# A minibinder for a DUF523 domain-containing protein

The target is a DUF523 domain-containing protein from an Omnitrophica bacterium.

Target sequence: MSPAILVSSCLIGEKCAYDGRGRAVSVVKELCERFRCICVCPEMSGGLGCPREVHEIAGGSGEDILDGKARVLSLSGKVRTGHFMRGAKIALEKALQNSISVAILKRHSPSCGKNRIHAGKFDGTLRDGNGVTTALLLRHGIRVFSEDELENAAQALCASPIEK

Starting binder sequence: QEERVKELMKEHKEEADEIIEGIYEYRDDSDKMYEVLKEQYSRIGSFETLKEITEYLFEEMPIIDVSKSREALKRLEQ

The two are predicted to dock like this:
Amino acid sequence: MSPAILVSSCLIGEKCAYDGRGRAVSVVKELCERFRCICVCPEMSGGLGCPREVHEIAGGSGEDILDGKARVLSLSGKVRTGHFMRGAKIALEKALQNSISVAILKRHSPSCGKNRIHAGKFDGTLRDGNGVTTALLLRHGIRVFSEDELENAAQALCASPIEK
Amino acid sequence: QEERVKELMKEHKEEADEIIEGIYEYRDDSDKMYEVLKEQYSRIGSFETLKEITEYLFEEMPIIDVSKSREALKRLEQ
């Protein structure tokens, strides 16, 4: 039985990114033909619309959001931290319910970004850190890969022990 | 009915957004959450609608503890 994967919905073509577009990646779609994919868009499930304003984490990273030390702001200055936390917890619950240990999430996103996220200046500047959902999943032992790390993701899925 | 509540949340999007943020921000403070709900009640104009939206959000947010927000909603109903 193939392990299930948690996947950002935009990476399989769902039009749920902030600008109303998909972000389809053919290799991700091919992985979802081989593995059972559970698709999430934490910003949408958290209650943000599509299209929506750009959001960035202000004052830190997703880890700092989980620790109550930072906030998520929209471009117009609205606080949306609760929306991002709701979406992250929904994604985590889906992962746990499906025994997921690997997630493939959209790079740079304030929710799904891995290692690099927008810096809260709304000017394209990046900083080191994870998005809110990525940070929460990592704290629960789920490995996260971006669409730039698909070879590593595939290796993680194939290296998992399988009962004989 | 879930479909009805989703339509109400679209109609009252700004108020629903404030409720979502309040549930998170004031999860340990029923007095502040009461003030949030009171303000959204006045903007929506119907306690039944406020209650339907808020209770749906309690069920859809698998956050550990909504007890303080439930307390605030009960106070406003009375």

All structures and binding effects described here are computed predictions, and experiments might show something different.

## Step 1: D17R+I20V

With D17R+I20V, the binder is predicted to hold the target far less firmly. In the starting design, both positions lie on helix 2 and rest against target H83; D17 also hydrogen-bonds to that histidine and forms a salt bridge with target R80. The variant cannot be placed reliably. Repulsion between the two arginines is a plausible cause, although the smaller valine may contribute. The starting sequence remains the working design.

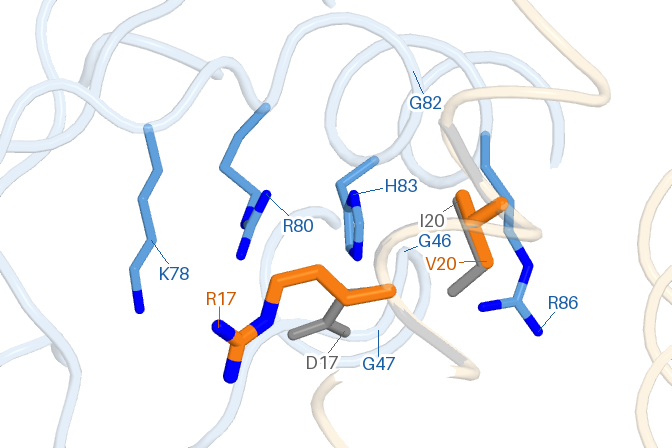
D17R+I20V laid onto the earlier pose, with old side chains gray, new ones orange and target residues, including R80 and H83, blue. Throughout, dashed lines are the polar contacts of just the one model drawn; only those that persist from model to model count as bonds in the text.

## Step 2: E60V

The thing to know about E60V is that it weakens the predicted interaction. Binder E60, on helix 4, forms a salt bridge with target R86. Valine has no charge to offer the arginine, which probably explains the loss, though the variant's binding geometry is uncertain. E60 stays.

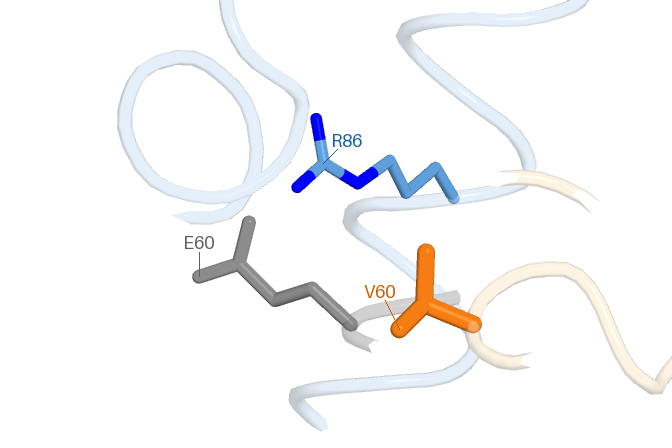
E60V beside target R86.

## Step 3: E21V

Bearing the E21V substitution, the binder is expected to bind far less strongly. On helix 2, binder E21 lies against target R80, G82 and H83, and hydrogen-bonds to the backbone of T81, G82 and H83 as well as to the histidine side chain. These backbone groups begin a target helix, where exposed amides welcome a carboxylate. Valine's side chain cannot accept such bonds, a likely reason that no dependable bound arrangement emerges. The substitution is dropped.

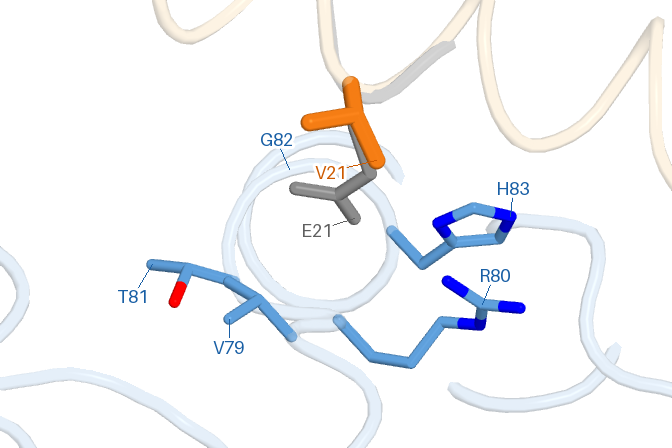
E21V laid onto the earlier pose, with target residues V79 through H83.

## Step 4: Y24Q

With Y24Q, the modelled binder holds the target about as firmly. Binder Y24, on helix 2, covers target T81, G82 and M85. Glutamine keeps T81 and G82 but gives up M85, which binder I63 and I64 now meet. Their nonpolar contact may compensate for the missing ring. The working design keeps Y24.

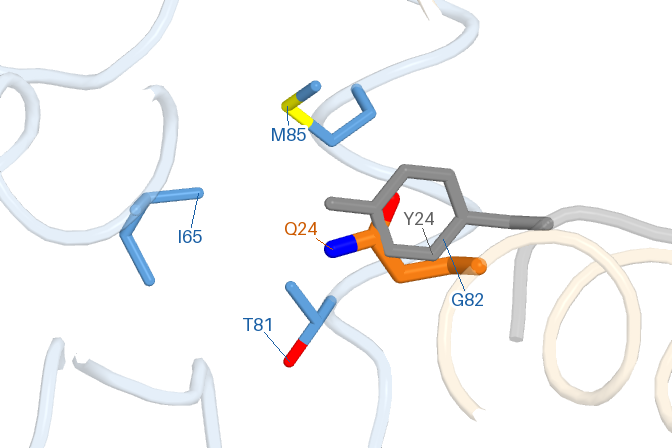
Y24Q with target I65, T81, G82 and M85.

## Step 5: I20S+E21D+E60Q

The thing to know about I20S+E21D+E60Q is that it greatly weakens the computed interaction. Serine removes nonpolar bulk next to target H83, aspartate shortens the reach toward the backbone of target T81 to H83, and glutamine removes the charge paired with target R86. The variant has no trustworthy placement, and the loss cannot be divided among the substitutions. None is kept.

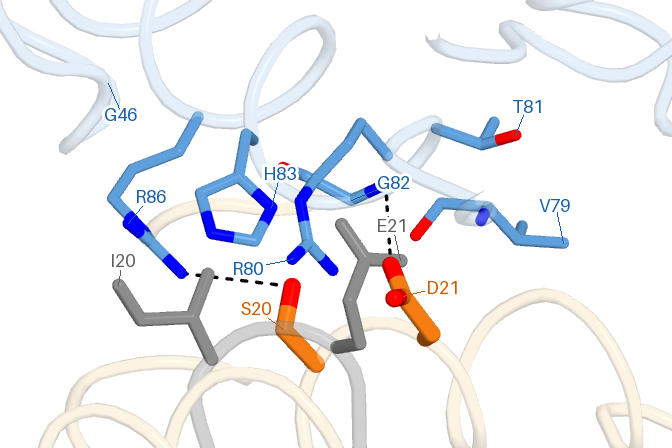
E21D and I20S near target R80, G82 and H83.

## Step 6: Y24W+E60D

Bearing Y24W+E60D, the binder is predicted to bind far more strongly. Tryptophan occupies the same patch as tyrosine, target T81, G82 and M85, and aspartate preserves the salt bridge with target R86. In the binder's loop, I63 gains a backbone hydrogen bond to target K89 and contact with target L92.

The broader indole may cover its patch better, and the shorter acid may let the loop settle closer, but neither effect is isolated. Both substitutions enter the working design.

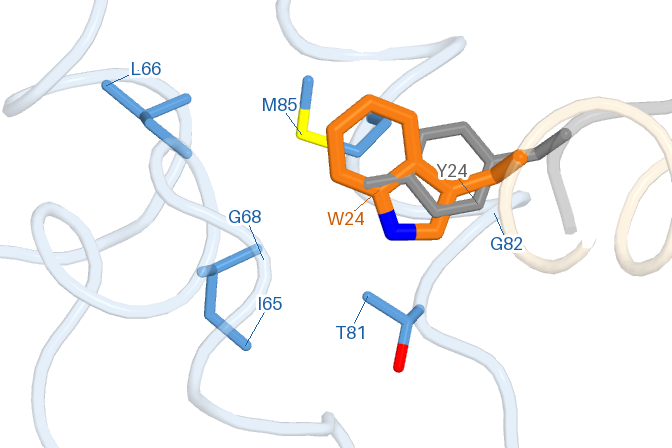
Y24W among target residues including T81, G82 and M85.

## Step 7: I20T

With I20T, the binder is expected to hold the target less firmly. In the working design, I20 lies against target G82 and H83. Threonine retains only H83, while binder D60 gains packing against target R86. The smaller, more polar side chain seems to fill the site less well in this setting, and I20 stays.

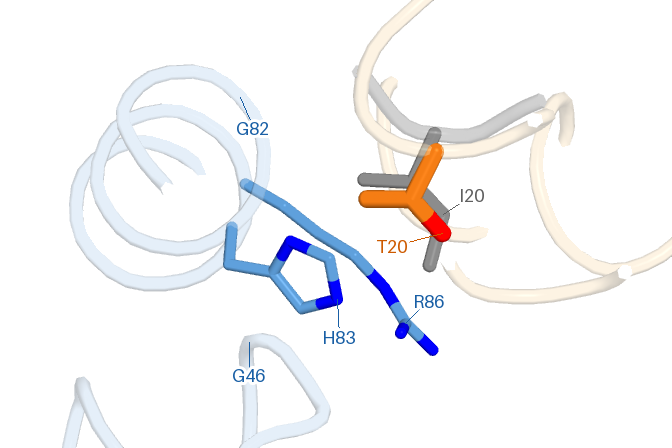
I20T with target G46, G82, H83 and R86.

## Step 8: E21R+W24M

The thing to know about E21R+W24M is that it sharply weakens the predicted interaction. Arginine puts a positive charge where glutamate accepted backbone hydrogen bonds beside target R80, and methionine replaces the ring over target T81, G82 and M85. How this variant would sit is unresolved. Step 3 makes the lost glutamate a reasonable suspect, without clearing methionine. Both are discarded.

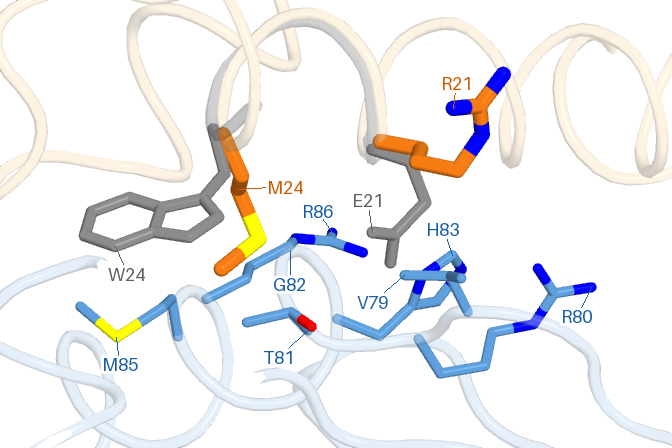
E21R+W24M laid onto the earlier pose, near target R80, T81, G82, H83 and M85.

## Step 9: D17G

Bearing the D17G substitution, the modelled binder binds less strongly. Glycine gives up the salt bridge with target R80 and the hydrogen bond to target H83, which it now only grazes. Binder I63 also loses its backbone bond to target K89. A new contact between binder I20 and target R86 apparently cannot repay these losses, and D17 is retained.

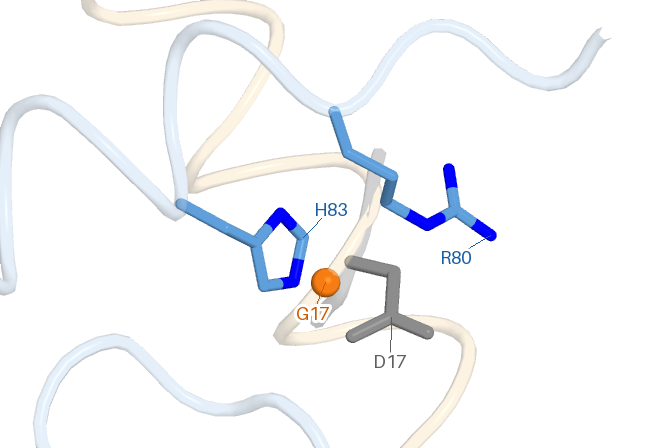
D17G beside target R80 and H83.

## Step 10: I20T+E39K+P62S

With I20T+E39K+P62S, the binder is predicted to hold the target more firmly. This time T20 keeps both of isoleucine's partners, target G82 and H83. Position 39, on binder helix 3, makes no lasting target contact with either charge. In the loop, proline's contact with target E93 gives way to a hydrogen bond from serine to target K89.

Nearby, binder D60 gains packing against target R86 and I90, and binder M61 reaches target G82. Binder I63 loses its backbone bond to target K89 and its contact with L92, while binder I64 leaves K89. Since I20T alone was unfavorable, the benefit probably depends on one or both companions. All three are carried forward.

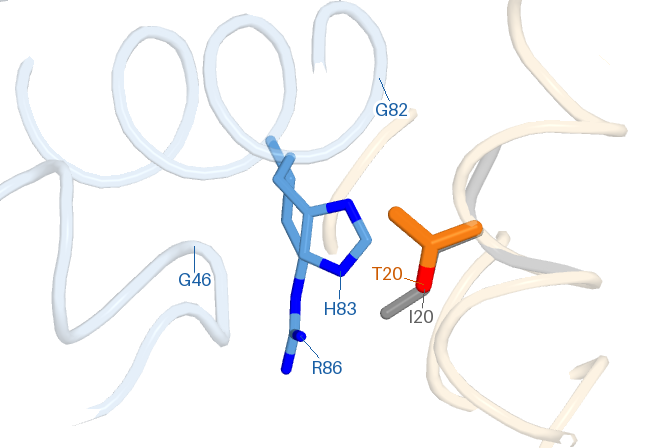
I20T surrounded by target G46, G82, H83 and R86.

## Step 11: M9E+E21D+M61F

The thing to know about M9E+E21D+M61F is that it leaves predicted binding about the same. On binder helix 1, M9 only brushes target R86, whereas E9 forms a salt bridge with it. D21 gains a salt bridge with target R80 but loses the backbone bond to T81 and packing against V79, G82 and H83. On helix 4, F61 meets target G82 and R86 as methionine did. Gains and losses may cancel, and the working design is unchanged.

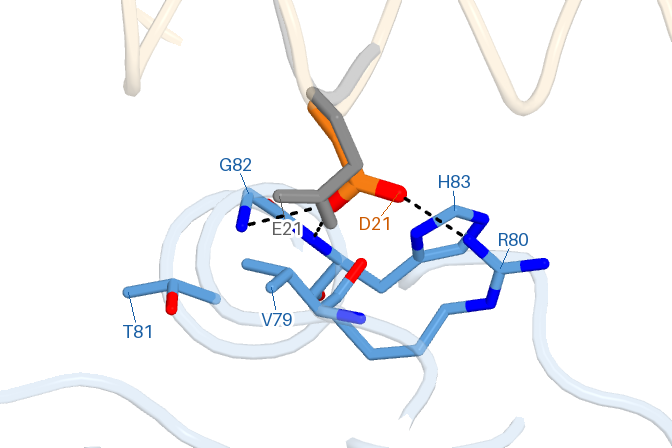
E21D with target residues V79 through H83.

## Step 12: Y56K

Bearing the Y56K substitution, the binder is expected to bind more strongly. The tyrosine, on binder helix 4, has only a glancing contact with target R86, and lysine has no persistent target partner. The contacts do not explain the improvement. K56 joins the working design.

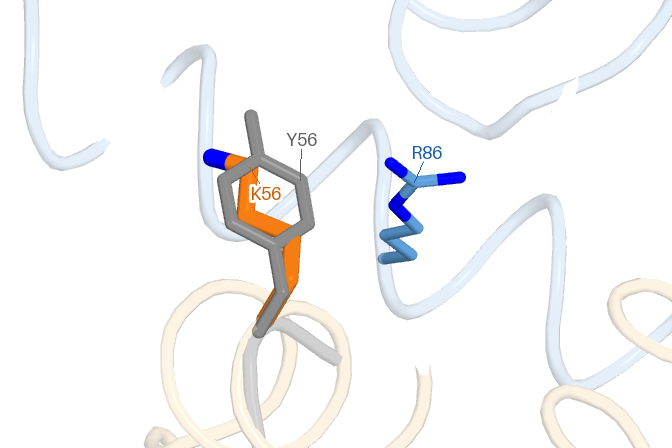
Y56K and target R86.

## Step 13: E21M+L57I

With E21M+L57I, the modelled binder holds the target far less firmly. Methionine loses all of glutamate's hydrogen bonds and merely skims target V79 and H83. On binder helix 4, isoleucine rests against target R86 just as leucine did. The contacts therefore point toward position 21, though the substitutions are not separated. Neither is adopted.

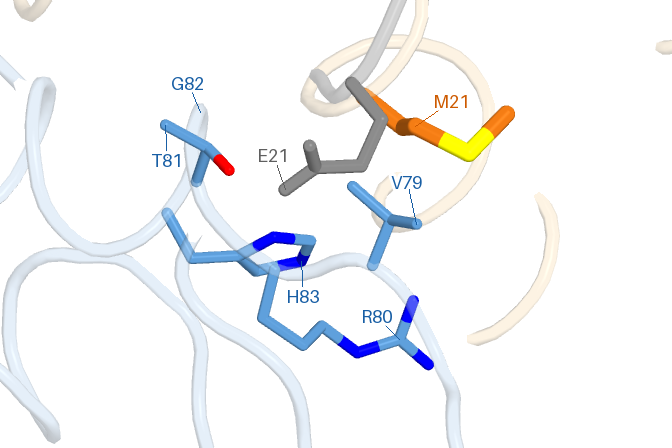
E21M with target V79, R80, T81, G82 and H83.

## Step 14: S62W

The thing to know about S62W is that it greatly weakens the computed interaction. Serine's hydrogen bond to target K89 is exchanged for a hydrogen bond and packing with target E93. Binder I64 gains contact with K89, but binder I63 loses target L136. The bulky ring may shift the loop into a poorer fit despite its new contacts. S62 stays.

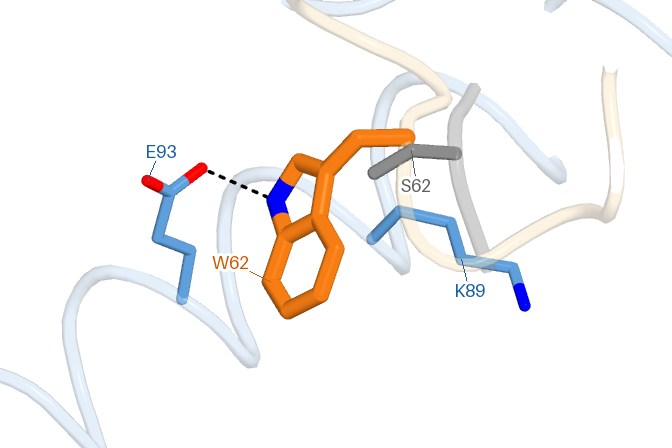
S62W near target K89 and E93.

## Step 15: E21D

Bearing E21D alone, the binder is predicted to bind far less strongly. Aspartate still hydrogen-bonds to target H83 but loses the backbone bonds to T81, G82 and H83, along with glutamate's packing. It forms a salt bridge with target R80, while binder D17 loses its own.

Charge alone thus appears insufficient, and glutamate's extra methylene probably supplies the necessary reach. In step 11, aspartate kept some backbone bonds in a different sequence, where other residues may have masked its cost. E21 is retained.

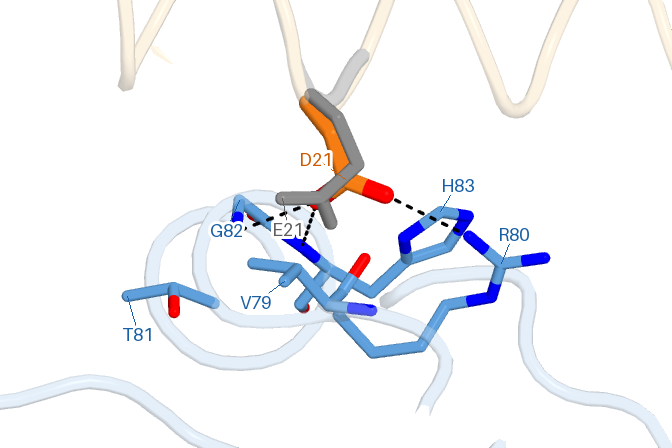
E21D beside target R80, T81, G82 and H83.

## Step 16: T20M+W24Y

With T20M+W24Y, the binder is expected to hold the target less firmly. Methionine adds target R86 to threonine's contacts with G82 and H83. Tyrosine keeps tryptophan's partners and adds a hydrogen bond to the backbone of target I65. Binder I63 and I64 reach target M85, but binder D17 loses its salt bridge with target R80. That loss, or the smaller ring, may outweigh the additions. The pair is set aside.

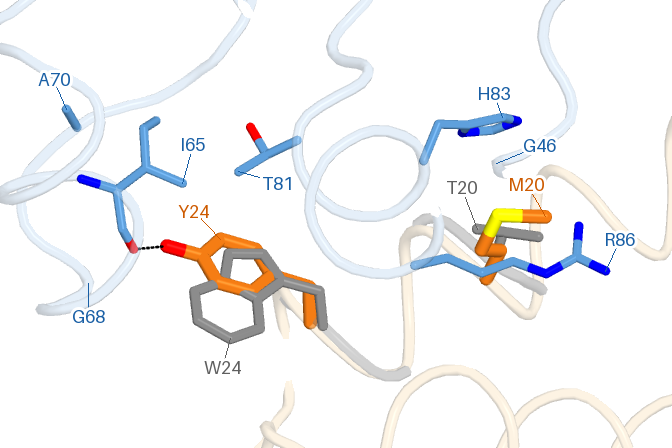
T20M+W24Y among target residues including I65, T81, H83 and R86.

## Step 17: E59A

The thing to know about E59A is that it leaves the predicted interaction essentially alone. On binder helix 4, glutamate and alanine alike scarcely reach target K89, which suggests that this acid contributes little. Binder K56 now lies near the like charge of target R86, with no evident net cost. The working design keeps E59.

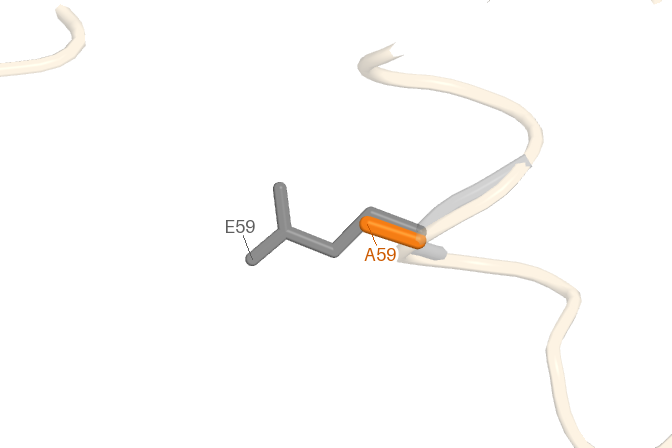
E59A, with no target residue close enough to be drawn.

## What the target asks of a binder

The best design overall is the one from step 12, which carries I20T+Y24W+E39K+Y56K+E60D+P62S. It is predicted to bind far better than the start, and its interface is modelled with confidence.

Final binder sequence: QEERVKELMKEHKEEADEITEGIWEYRDDSDKMYEVLKKQYSRIGSFETLKEITEKLFEDMSIIDVSKSREALKRLEQ

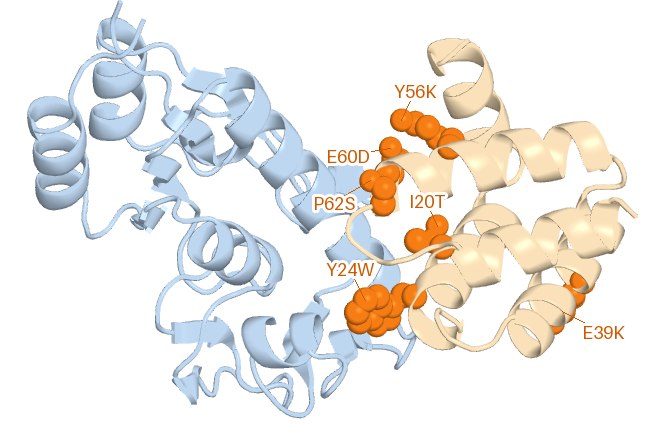
The final complex, with the target pale blue, the binder pale orange and side chains that differ from the start as orange spheres.

On binder helix 2, the predictions favor above all a glutamate at 21, long enough to bond to the backbone of target T81 to H83, supported by an aspartate at 17 that engages target R80 and H83. Position 20 takes a modest side chain against target G82 and H83, with threonine favored only alongside other substitutions. Tryptophan at 24, favored together with D60, covers target T81, G82 and M85. Binder E25 pairs with target R71, though its importance is untested.

On helix 4 and the following loop, the predictions favor an acid at 60 facing target R86, flanked by the binder's nonpolar L57 and M61. A small polar residue at 62 bonds to target K89, and binder I63 lies against target K89 and L136. Lysine is preferred to tyrosine at 56, for reasons that remain unclear.

The predictions argue against removing the acids at 17, 21 or 60, shortening E21 on its own, or putting a ring as bulky as tryptophan at 62. New contacts do not reliably make up for disturbing these positions.